# Reviewing a minibinder against a Streptomyces VOC family protein

The starting design is a 66-residue minibinder with a short N-terminal strand followed by helices. Modelling gives it no reliable placement on its target, a VOC family protein from Streptomyces.

Target sequence: MYFTPSPDEVGRWWSDALGAELHREEAGESVYTWLDVDGVEFGFHMADEKRNPHGGSTVTYWSVDDVDAVRQRLLDAGCTHHRGPLQVVPGRKICQVIDPFGIVIGLDGP

Starting design: MKPIAYEVQSGGLTPSEYFRKVYNQLSERSRRILRRYLREFLRDNPPNDDDMKMFLDYMLASLRQQ

Predicted starting complex, target first:
Amino acid sequence: MYFTPSPDEVGRWWSDALGAELHREEAGESVYTWLDVDGVEFGFHMADEKRNPHGGSTVTYWSVDDVDAVRQRLLDAGCTHHRGPLQVVPGRKICQVIDPFGIVIGLDGP
Amino acid sequence: MKPIAYEVQSGGLTPSEYFRKVYNQLSERSRRILRRYLREFLRDNPPNDDDMKMFLDYMLASLRQQ
């Protein structure tokens, strides 16, 4: 789960980028949007100065079958390079890209 | 695509400071594994502060889940 001041905008961007259906829920002033990506929830929650003023610095690494291919797909969709690719052990690499809203996405796999 | 969420703890630290922070959080078994992988990592890659921190982020997350 990622915290953003604009969960509808970020959620819509990722829905278009991944070709996945966008889901939405609101309760009071809270808004949460999410995608189902291969059975895993990829979601965005409204950032709130009082309750979630800044999420801790967290990078989510997504396990993928082909790091280079997925990285290129995200760059083509509008993400930018952040870190790596870095081979951490034989046959396994990690990298990070940043989406247009400043959210860091990690990739982990062959 | 499966998520593995990591908390980034390296902000504002040198690679040496971050290594000590990571090392202190691990069991003795995990410390032994980290030392082995660090030697292999440094043999295969030129020194780079950002790469070292990225490696340590990954190792902390991987070894704490064990």
């Amino acid at each position: 789960m990622y915290f953003t001041p604009s969960p509808d905008e970020v959620g819509r961007w990722w829905s278009d980028a991944l070709g996945a259906e966008l889901h939405r829920e609101e309760a009071g002033e809270s808004v949460y949007t999410w995608l189902d990506v291969d059975g895993v929830e990829f979601g965005f929650h409204m950032a709130d100065e009082k309750r979630n003023p800044h999420g801790g610095s967290t990078v989510t690494y997504w396990s993928v079958d082909d790091v280079d291919a997925v990285r290129q797909r995200l760059l083509d969709a509008g993400c930018t390079h952040h870190r790596g690719p870095l081979q951490v052990v034989p046959g396994r690499k990690i990298c990070q890209v940043i989406d247009p809203f400043g959210i860091v996405i990690g990739l982990d796999g062959p | 695509m499966k998520p593995i969420a990591y908390e980034v703890q390296s902000g504002g630290l040198t690679p040496s400071e971050y290594f000590r922070k990571v090392y202190n959080q691990l069991s003795e078994r995990s410390r032994r594994i980290l030392r082995r992988y660090l030697r292999e990592f440094l043999r295969d890659n030129p020194p780079n502060d950002d790469d070292m921190k990225m490696f340590l982020d990954y190792m902390l997350a991987s070894l704490r889940q064990q």

All structures and outcomes here come from computation, with no affinity measured. Each variant is built on and compared with the parent, the best design up to that point.

## K2Y and F55N

The binder's loop residue Lys2 becomes tyrosine and Phe55, in helix 3, becomes asparagine. With the parent unplaced, neither has known contacts. Following these mutations, the binder is predicted to bind more weakly. It remains unplaced, so contacts offer no explanation.

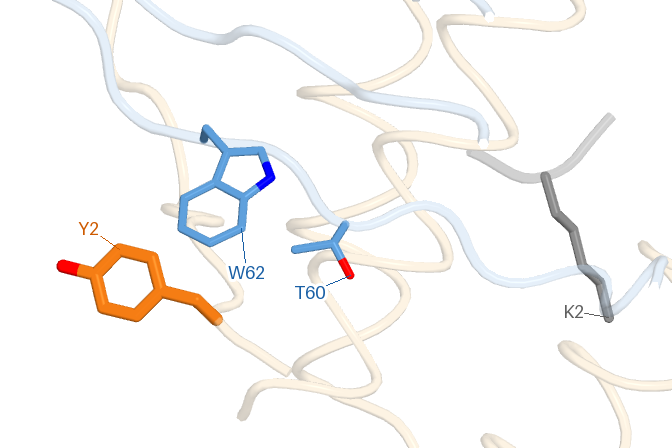
K2Y near target Thr60 and Trp62, with the old side chain gray, the new one orange and target residues blue. In every panel, a dashed line is a polar contact in that particular model; the discussion ignores those that don't recur across predictions.

## K2T, P3S and Y6H

Binder Lys2 and the strand residues Pro3 and Tyr6 all take smaller or more polar side chains. The result is predicted to be on par with the parent. No dependable pose emerges.

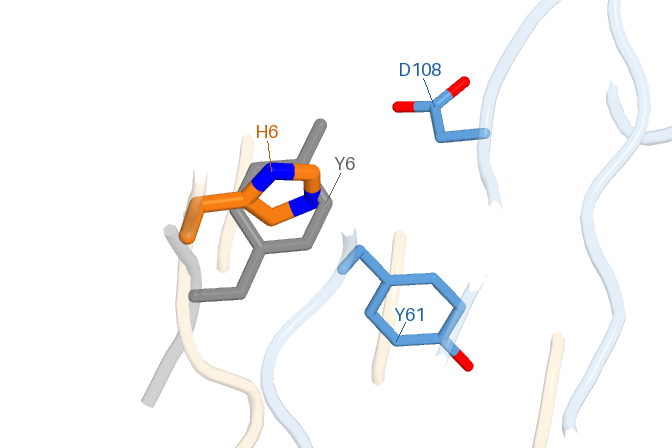
Y6H near target Tyr61 and Asp108.

## E7K and M54L

Here the charge of the binder's strand residue Glu7 is reversed, and Met54 in helix 3 becomes leucine. The variant is predicted to bind as tightly as the parent. It does settle into a pose, with Lys7 against target Thr58 and Thr60, and Leu54 against target Arg83, Leu86, Ile94 and Gln96. That partly nonpolar patch plausibly suits leucine.

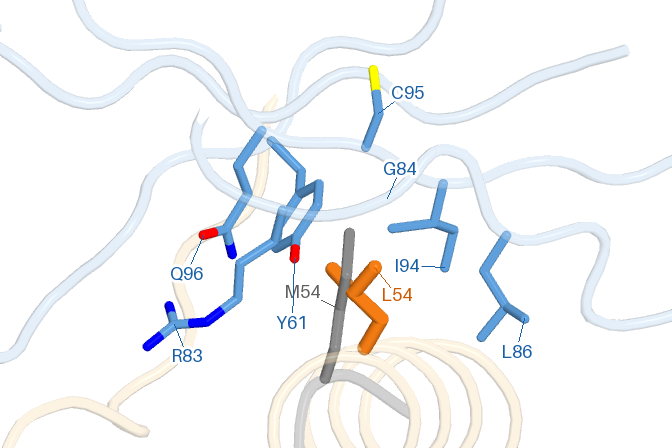
M54L among target Arg83, Leu86, Ile94 and Gln96.

## I4L and E7R

In the binder's strand, Ile4 becomes its isomer leucine and Glu7 becomes arginine. Relative to the parent, this is expected to bind about the same. Its placement is uncertain, and neither positive residue tried at position 7 has brought a gain.

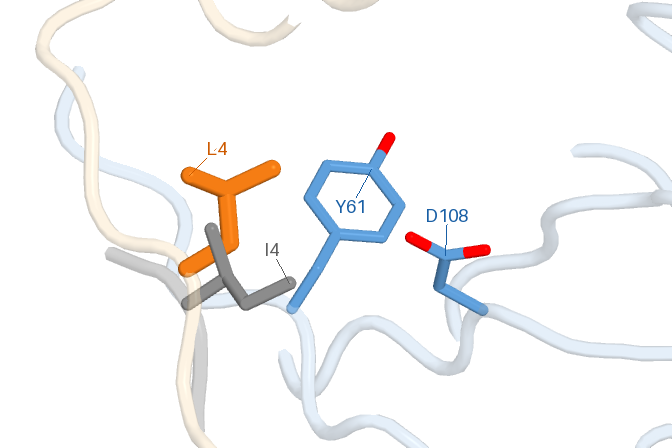
I4L near target Tyr61 and Asp108.

## D51S and F55L

Binder helix 3 gives up the charge of Asp51 and the ring of Phe55. With these mutations, predicted binding is weaker, and there is no pose to interpret. Both variants replacing Phe55 have fallen behind, hinting that leucine's hydrophobicity alone may not be enough.

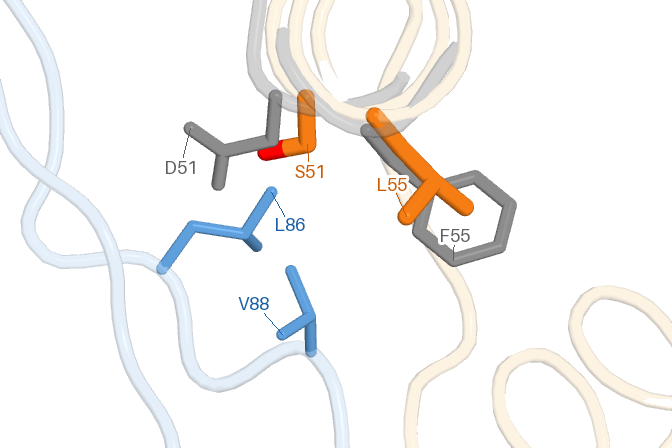
F55L and D51S near target Leu86 and Val88.

## I4V and F55N

The binder's strand residue Ile4 shortens to valine, while Phe55 becomes asparagine. This is modelled as a poorer binder than the parent, and it too is unplaced. Replacing Phe55 is the recurring feature, although it is never tested alone.

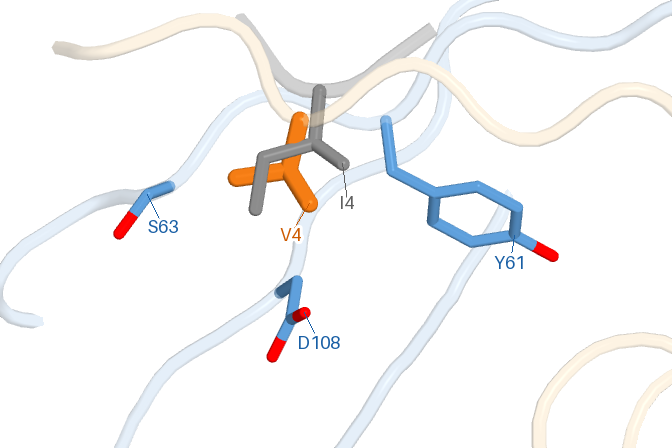
I4V near target Tyr61, Ser63 and Asp108.

## K2G and N45Y

Two binder loop residues change: Lys2 loses its side chain and Asn45 gains an aromatic ring. The variant is expected to bind as tightly as the parent. In its model, Gly2 hydrogen-bonds backbone to backbone with target Ser63, which requires no side chain. Tyr45 finds no lasting partner.

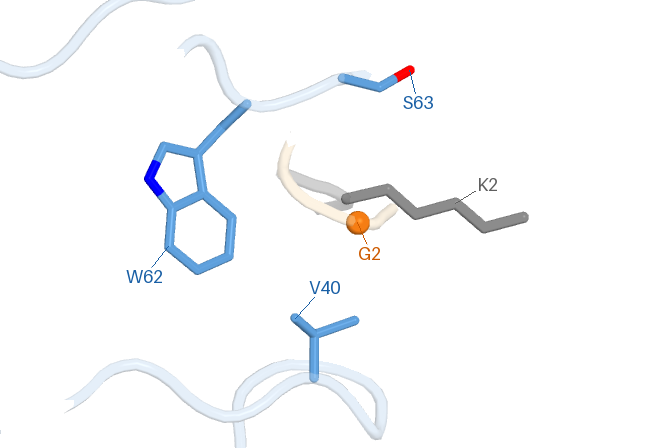
K2G near target Val40, Trp62 and Ser63.

## Y37F, F41T and D51S

In binder helix 2, Tyr37 loses its hydroxyl and Phe41 becomes threonine, while Asp51 in helix 3 becomes serine. Compared with the parent, this is predicted to bind worse. No pose is resolved. Trading a large hydrophobe for threonine, a poor helix former, is one possible cause.

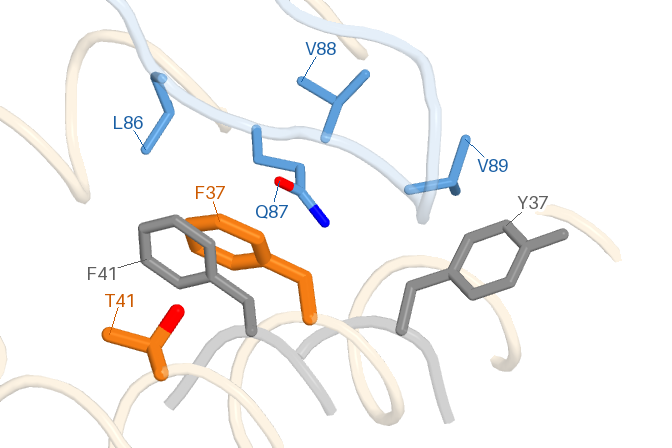
F41T and Y37F near target Leu86, Gln87, Val88 and Val89.

## M1F and Y6F

Phenylalanine replaces both the binder's terminal Met1 and its strand residue Tyr6. After these mutations, binding is predicted to be as strong as before. Phe1 lies against target Val37, Trp62 and Val64. Phe6 pairs its backbone with target Val59 and rests on target Tyr61, but these contacts bring no net gain.

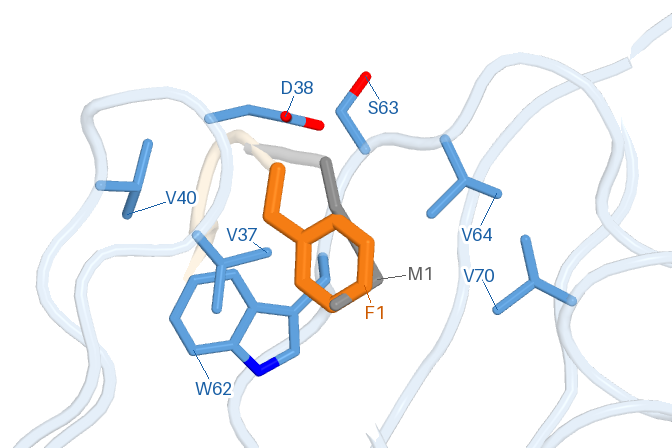
M1F near target Val37, Trp62 and Val64.

## F41L and M54E

Binder Phe41 in helix 2 becomes leucine, and Met54 in helix 3 becomes glutamate. The computed outcome is a poorer binder than the parent, with no settled pose. Leucine at position 54 was tolerated against a partly nonpolar patch, so burying a charge there may be costly. Losing Phe41 could also contribute.

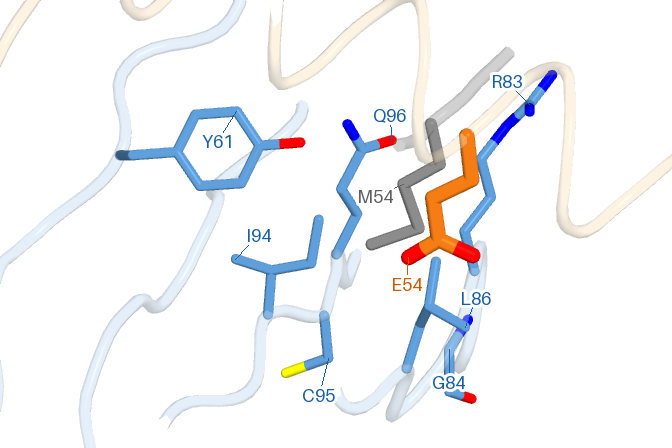
M54E among target Arg83, Leu86, Ile94 and Gln96.

## I4V, D51N and Y58T

This variant shortens the binder's strand residue Ile4, and in helix 3 neutralizes Asp51 and swaps Tyr58 for threonine. It is predicted to be a looser binder than the parent. The loss of tyrosine's ring and reach may matter, but without a pose the cause stays open.

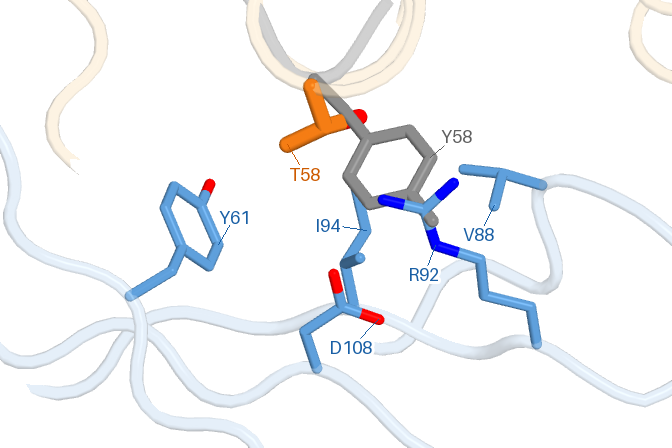
Y58T near target Tyr61, Val88, Arg92, Ile94 and Asp108.

## M1Q and Y6V

The binder's terminal Met1 becomes glutamine and its strand residue Tyr6 becomes valine, neither having established contacts in the parent. Relative to the parent, this is predicted to bind far better, and it becomes the new parent.

Gln1 touches target Ser63. Val6 hydrogen-bonds through its backbone to target Val59 and sits against target Tyr61, as expected of a strand joining the edge of a sheet. Phe6 made the same contacts without a gain, so valine's compact, strand-favoring shape may be the difference. Its effect cannot be separated from that of Gln1.

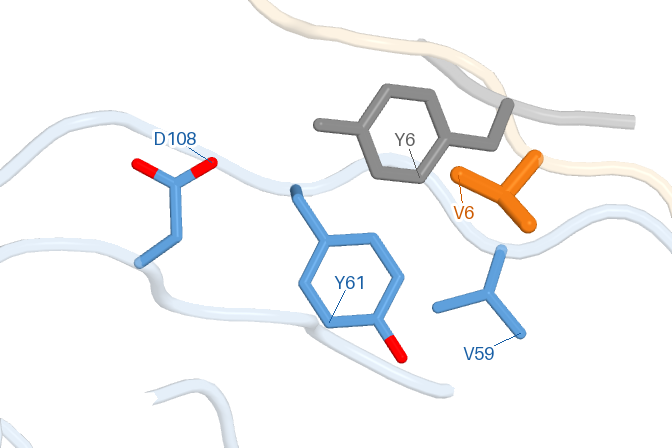
Y6V near target Val59, Tyr61 and Asp108.

## P3A, V8T and D51N

In the parent, binder Pro3 lies on target Val40, Thr60 and Trp62. Binder Val8, just past the strand, touches target Ser57 and pairs with its backbone, and binder Asp51 rests on target Leu86. Following the three mutations, predicted binding is weaker.

Ala3 reaches only Trp62, while Thr8 and Asn51 keep the old contacts. Binder Lys2 gains a backbone bond to target Ser63, but Gln1 leaves that residue, and binder Asp50 loses its backbone hydrogen bond to target Arg83. Thinner packing and the lost Arg83 bond may both count.

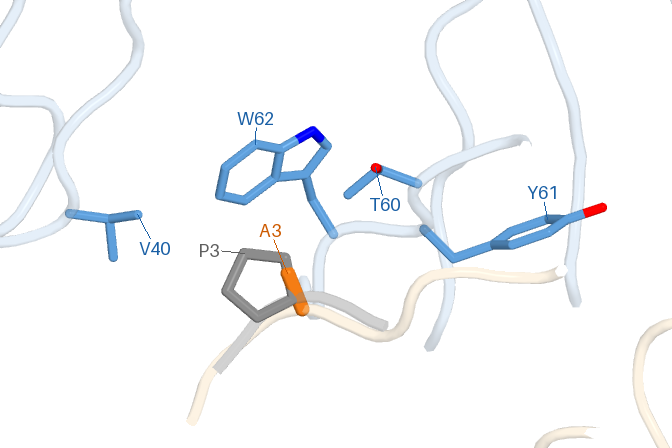
P3A near target Val40, Thr60 and Trp62.

## P3R and V8Q

Longer polar side chains replace binder Pro3, which covers target Val40, Thr60 and Trp62, and binder Val8, which meets target Ser57. This is expected to be a better binder than the parent, and both mutations carry forward.

Arg3 stays on Thr60 and Trp62 and hydrogen-bonds to the backbone of target Glu41. Gln8 keeps the Ser57 contacts, adds packing on target Val59 and hydrogen-bonds to target Arg83, probably because it reaches farther than valine or threonine. Binder Lys2 also pairs with target Ser63, and binder Ile4 settles on target Tyr61.

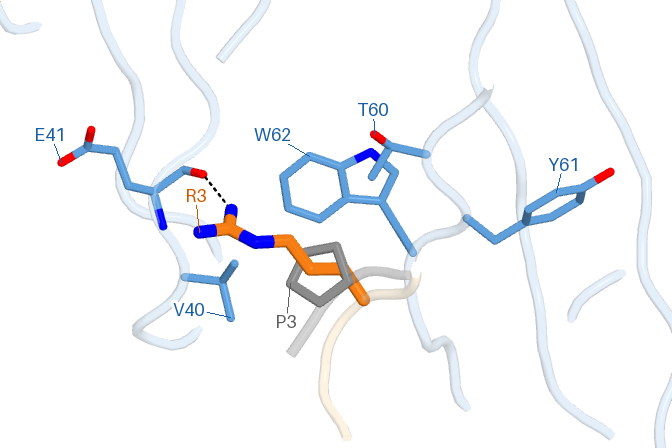
P3R near target Val40, Glu41, Thr60 and Trp62.

## K2Q, R3I and K53S

Binder Lys2 touches target Val40 and pairs with Ser63, Arg3 contacts target Glu41, Thr60 and Trp62, and Lys53 in helix 3 only grazes target Arg83. With all three replaced, the variant is predicted to be a far looser binder than the parent.

Gln2 keeps only the backbone bond, Ile3 trades the Glu41 bond for packing on Val40, and binder Ile4 leaves target Tyr61. Meanwhile Ser53 hydrogen-bonds to Arg83 and binder Met54 gains target Gly84. These exchanges do not explain so large a drop, though removing three positive charges might contribute.

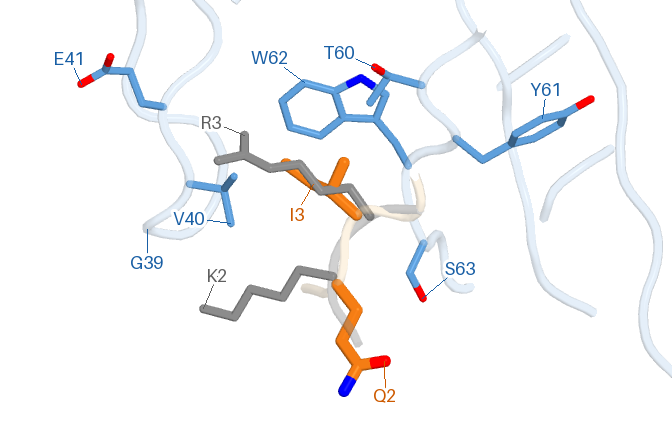
R3I and K2Q near target Val40, Glu41, Trp62 and Ser63.

## A5D, E7P and P46D

In the binder's strand, Ala5 brushes target Thr58, Val59 and Thr60, and Glu7 brushes target Ser57 and Thr58. The binder's loop residue Pro46 has no persistent contact. Compared with the parent, the triple mutant is predicted to bind better, and it takes over as parent.

Asp5 hydrogen-bonds to Thr60, its carboxylate being a natural partner for a hydroxyl. Pro7 remains marginal but may stiffen the strand's end, and Asp46 stays clear of the target. Binder Met54 also gains target Gly84. The Asp5 bond is a plausible cause, though not an isolated one.

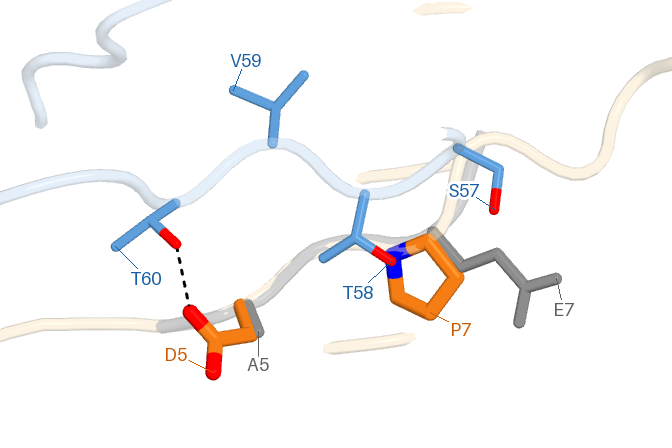
A5D and E7P near target Ser57, Thr58, Val59 and Thr60.

## K2R and Y37N

Binder Lys2 touches target Val40 and pairs with Ser63, while binder Tyr37 leans on target Val89. After mutation to arginine and asparagine, the binder is predicted to bind as strongly as before. Arg2 keeps the backbone bond but not the Val40 contact, and Asn37 still meets Val89. Neither original side chain appears essential.

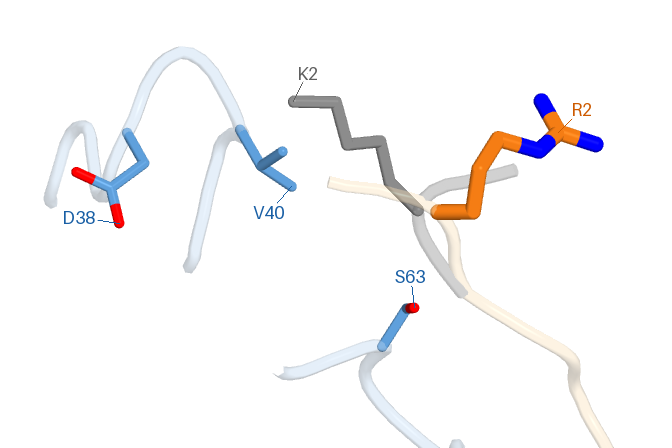
K2R near target Asp38, Val40 and Ser63.

## Q8E and N45L

Binder Gln8 contacts target Ser57 and Val59 and hydrogen-bonds to Arg83. Binder Asn45 hydrogen-bonds to the backbone of target Gln87. Replacing both amides is predicted to give a far poorer binder than the parent.

Glu8 gains a salt bridge with Arg83 and a further hydrogen bond to Ser57. However, binder Asp50 loses its backbone bond to Arg83, and binder Met54 leaves target Gly84. Leu45, whose side chain cannot hydrogen-bond, only skims target Leu86 and Gln87. Either mutation may disturb this polar network, and the new salt bridge does not compensate.

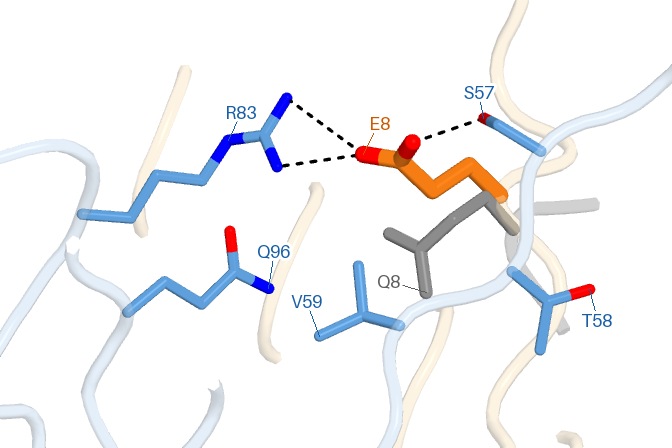
Q8E near target Ser57, Val59 and Arg83.

## R3P, I33T and Y37R

In the current parent, binder Arg3 lies on target Thr60 and Trp62 without the earlier Glu41 bond. In helix 2, Ile33 has no regular contact and Tyr37 touches target Val89. The variant is expected to bind as tightly as the parent.

Pro3 regains target Val40, Arg37 still meets Val89, and Thr33 stays out of the interface. Binder Asp44 gains packing on target Gln87, while binder Lys2 loses Val40 and Ser63. Since proline returns without a net cost, Gln8 may have supplied more of the earlier gain than Arg3.

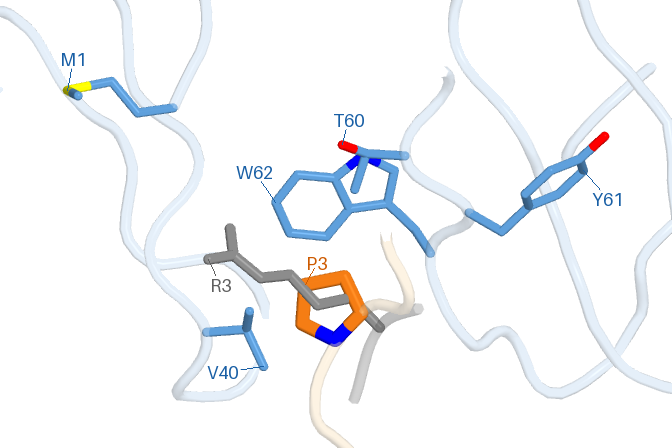
R3P near target Val40, Thr60 and Trp62.

## The resulting design

The best design carries M1Q, P3R, A5D, Y6V, E7P, V8Q and P46D. It is predicted to bind far better than the start, through a confidently modelled interface.

Final sequence: QKRIDVPQQSGGLTPSEYFRKVYNQLSERSRRILRRYLREFLRDNDPNDDDMKMFLDYMLASLRQQ

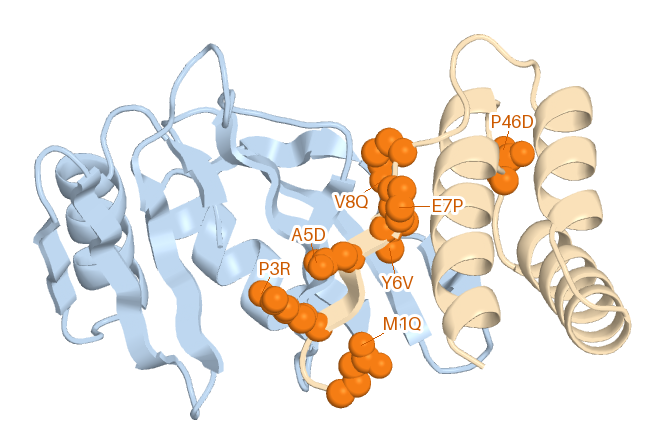
The whole final complex, with the target pale blue, the binder pale orange and side chains that differ from the start as orange spheres.

## What this target wants

The predictions favor a binder strand running along the target's sheet edge, with the backbones of binder residues 2, 4, 6 and 8 bonded to target Ser63, Tyr61, Val59 and Ser57. Branched hydrophobes at binder positions 4 and 6 cover target Tyr61, a short acceptor at 5 meets target Thr60, and a long neutral amide at 8 reaches target Arg83. Arginine or proline at position 3 lies over target Thr60 and Trp62.

They also favor large hydrophobes on the helices. Binder Phe41 covers target Leu86, Met54 occupies the patch around target Leu86 and Ile94, and Phe55 and Met59 meet target Val88. Binder Tyr58 packs on target Tyr61, Val88 and Ile94 while hydrogen-bonding to target Arg92 and Asp108. Polar contacts border this core, from binder Asp44 and Asn45 to target Gln87 and from binder Asp50 to target Arg83. Binder position 37 tolerates varied side chains.

The predictions argue against shrinking binder Phe41, Phe55 or Tyr58, charging position 54, neutralizing Asp51, or combining an acid at 8 with a hydrophobe at 45. They also disfavor removing the positive charges at 2, 3 and 53 together. Every variant changes several residues, so these preferences remain inferences.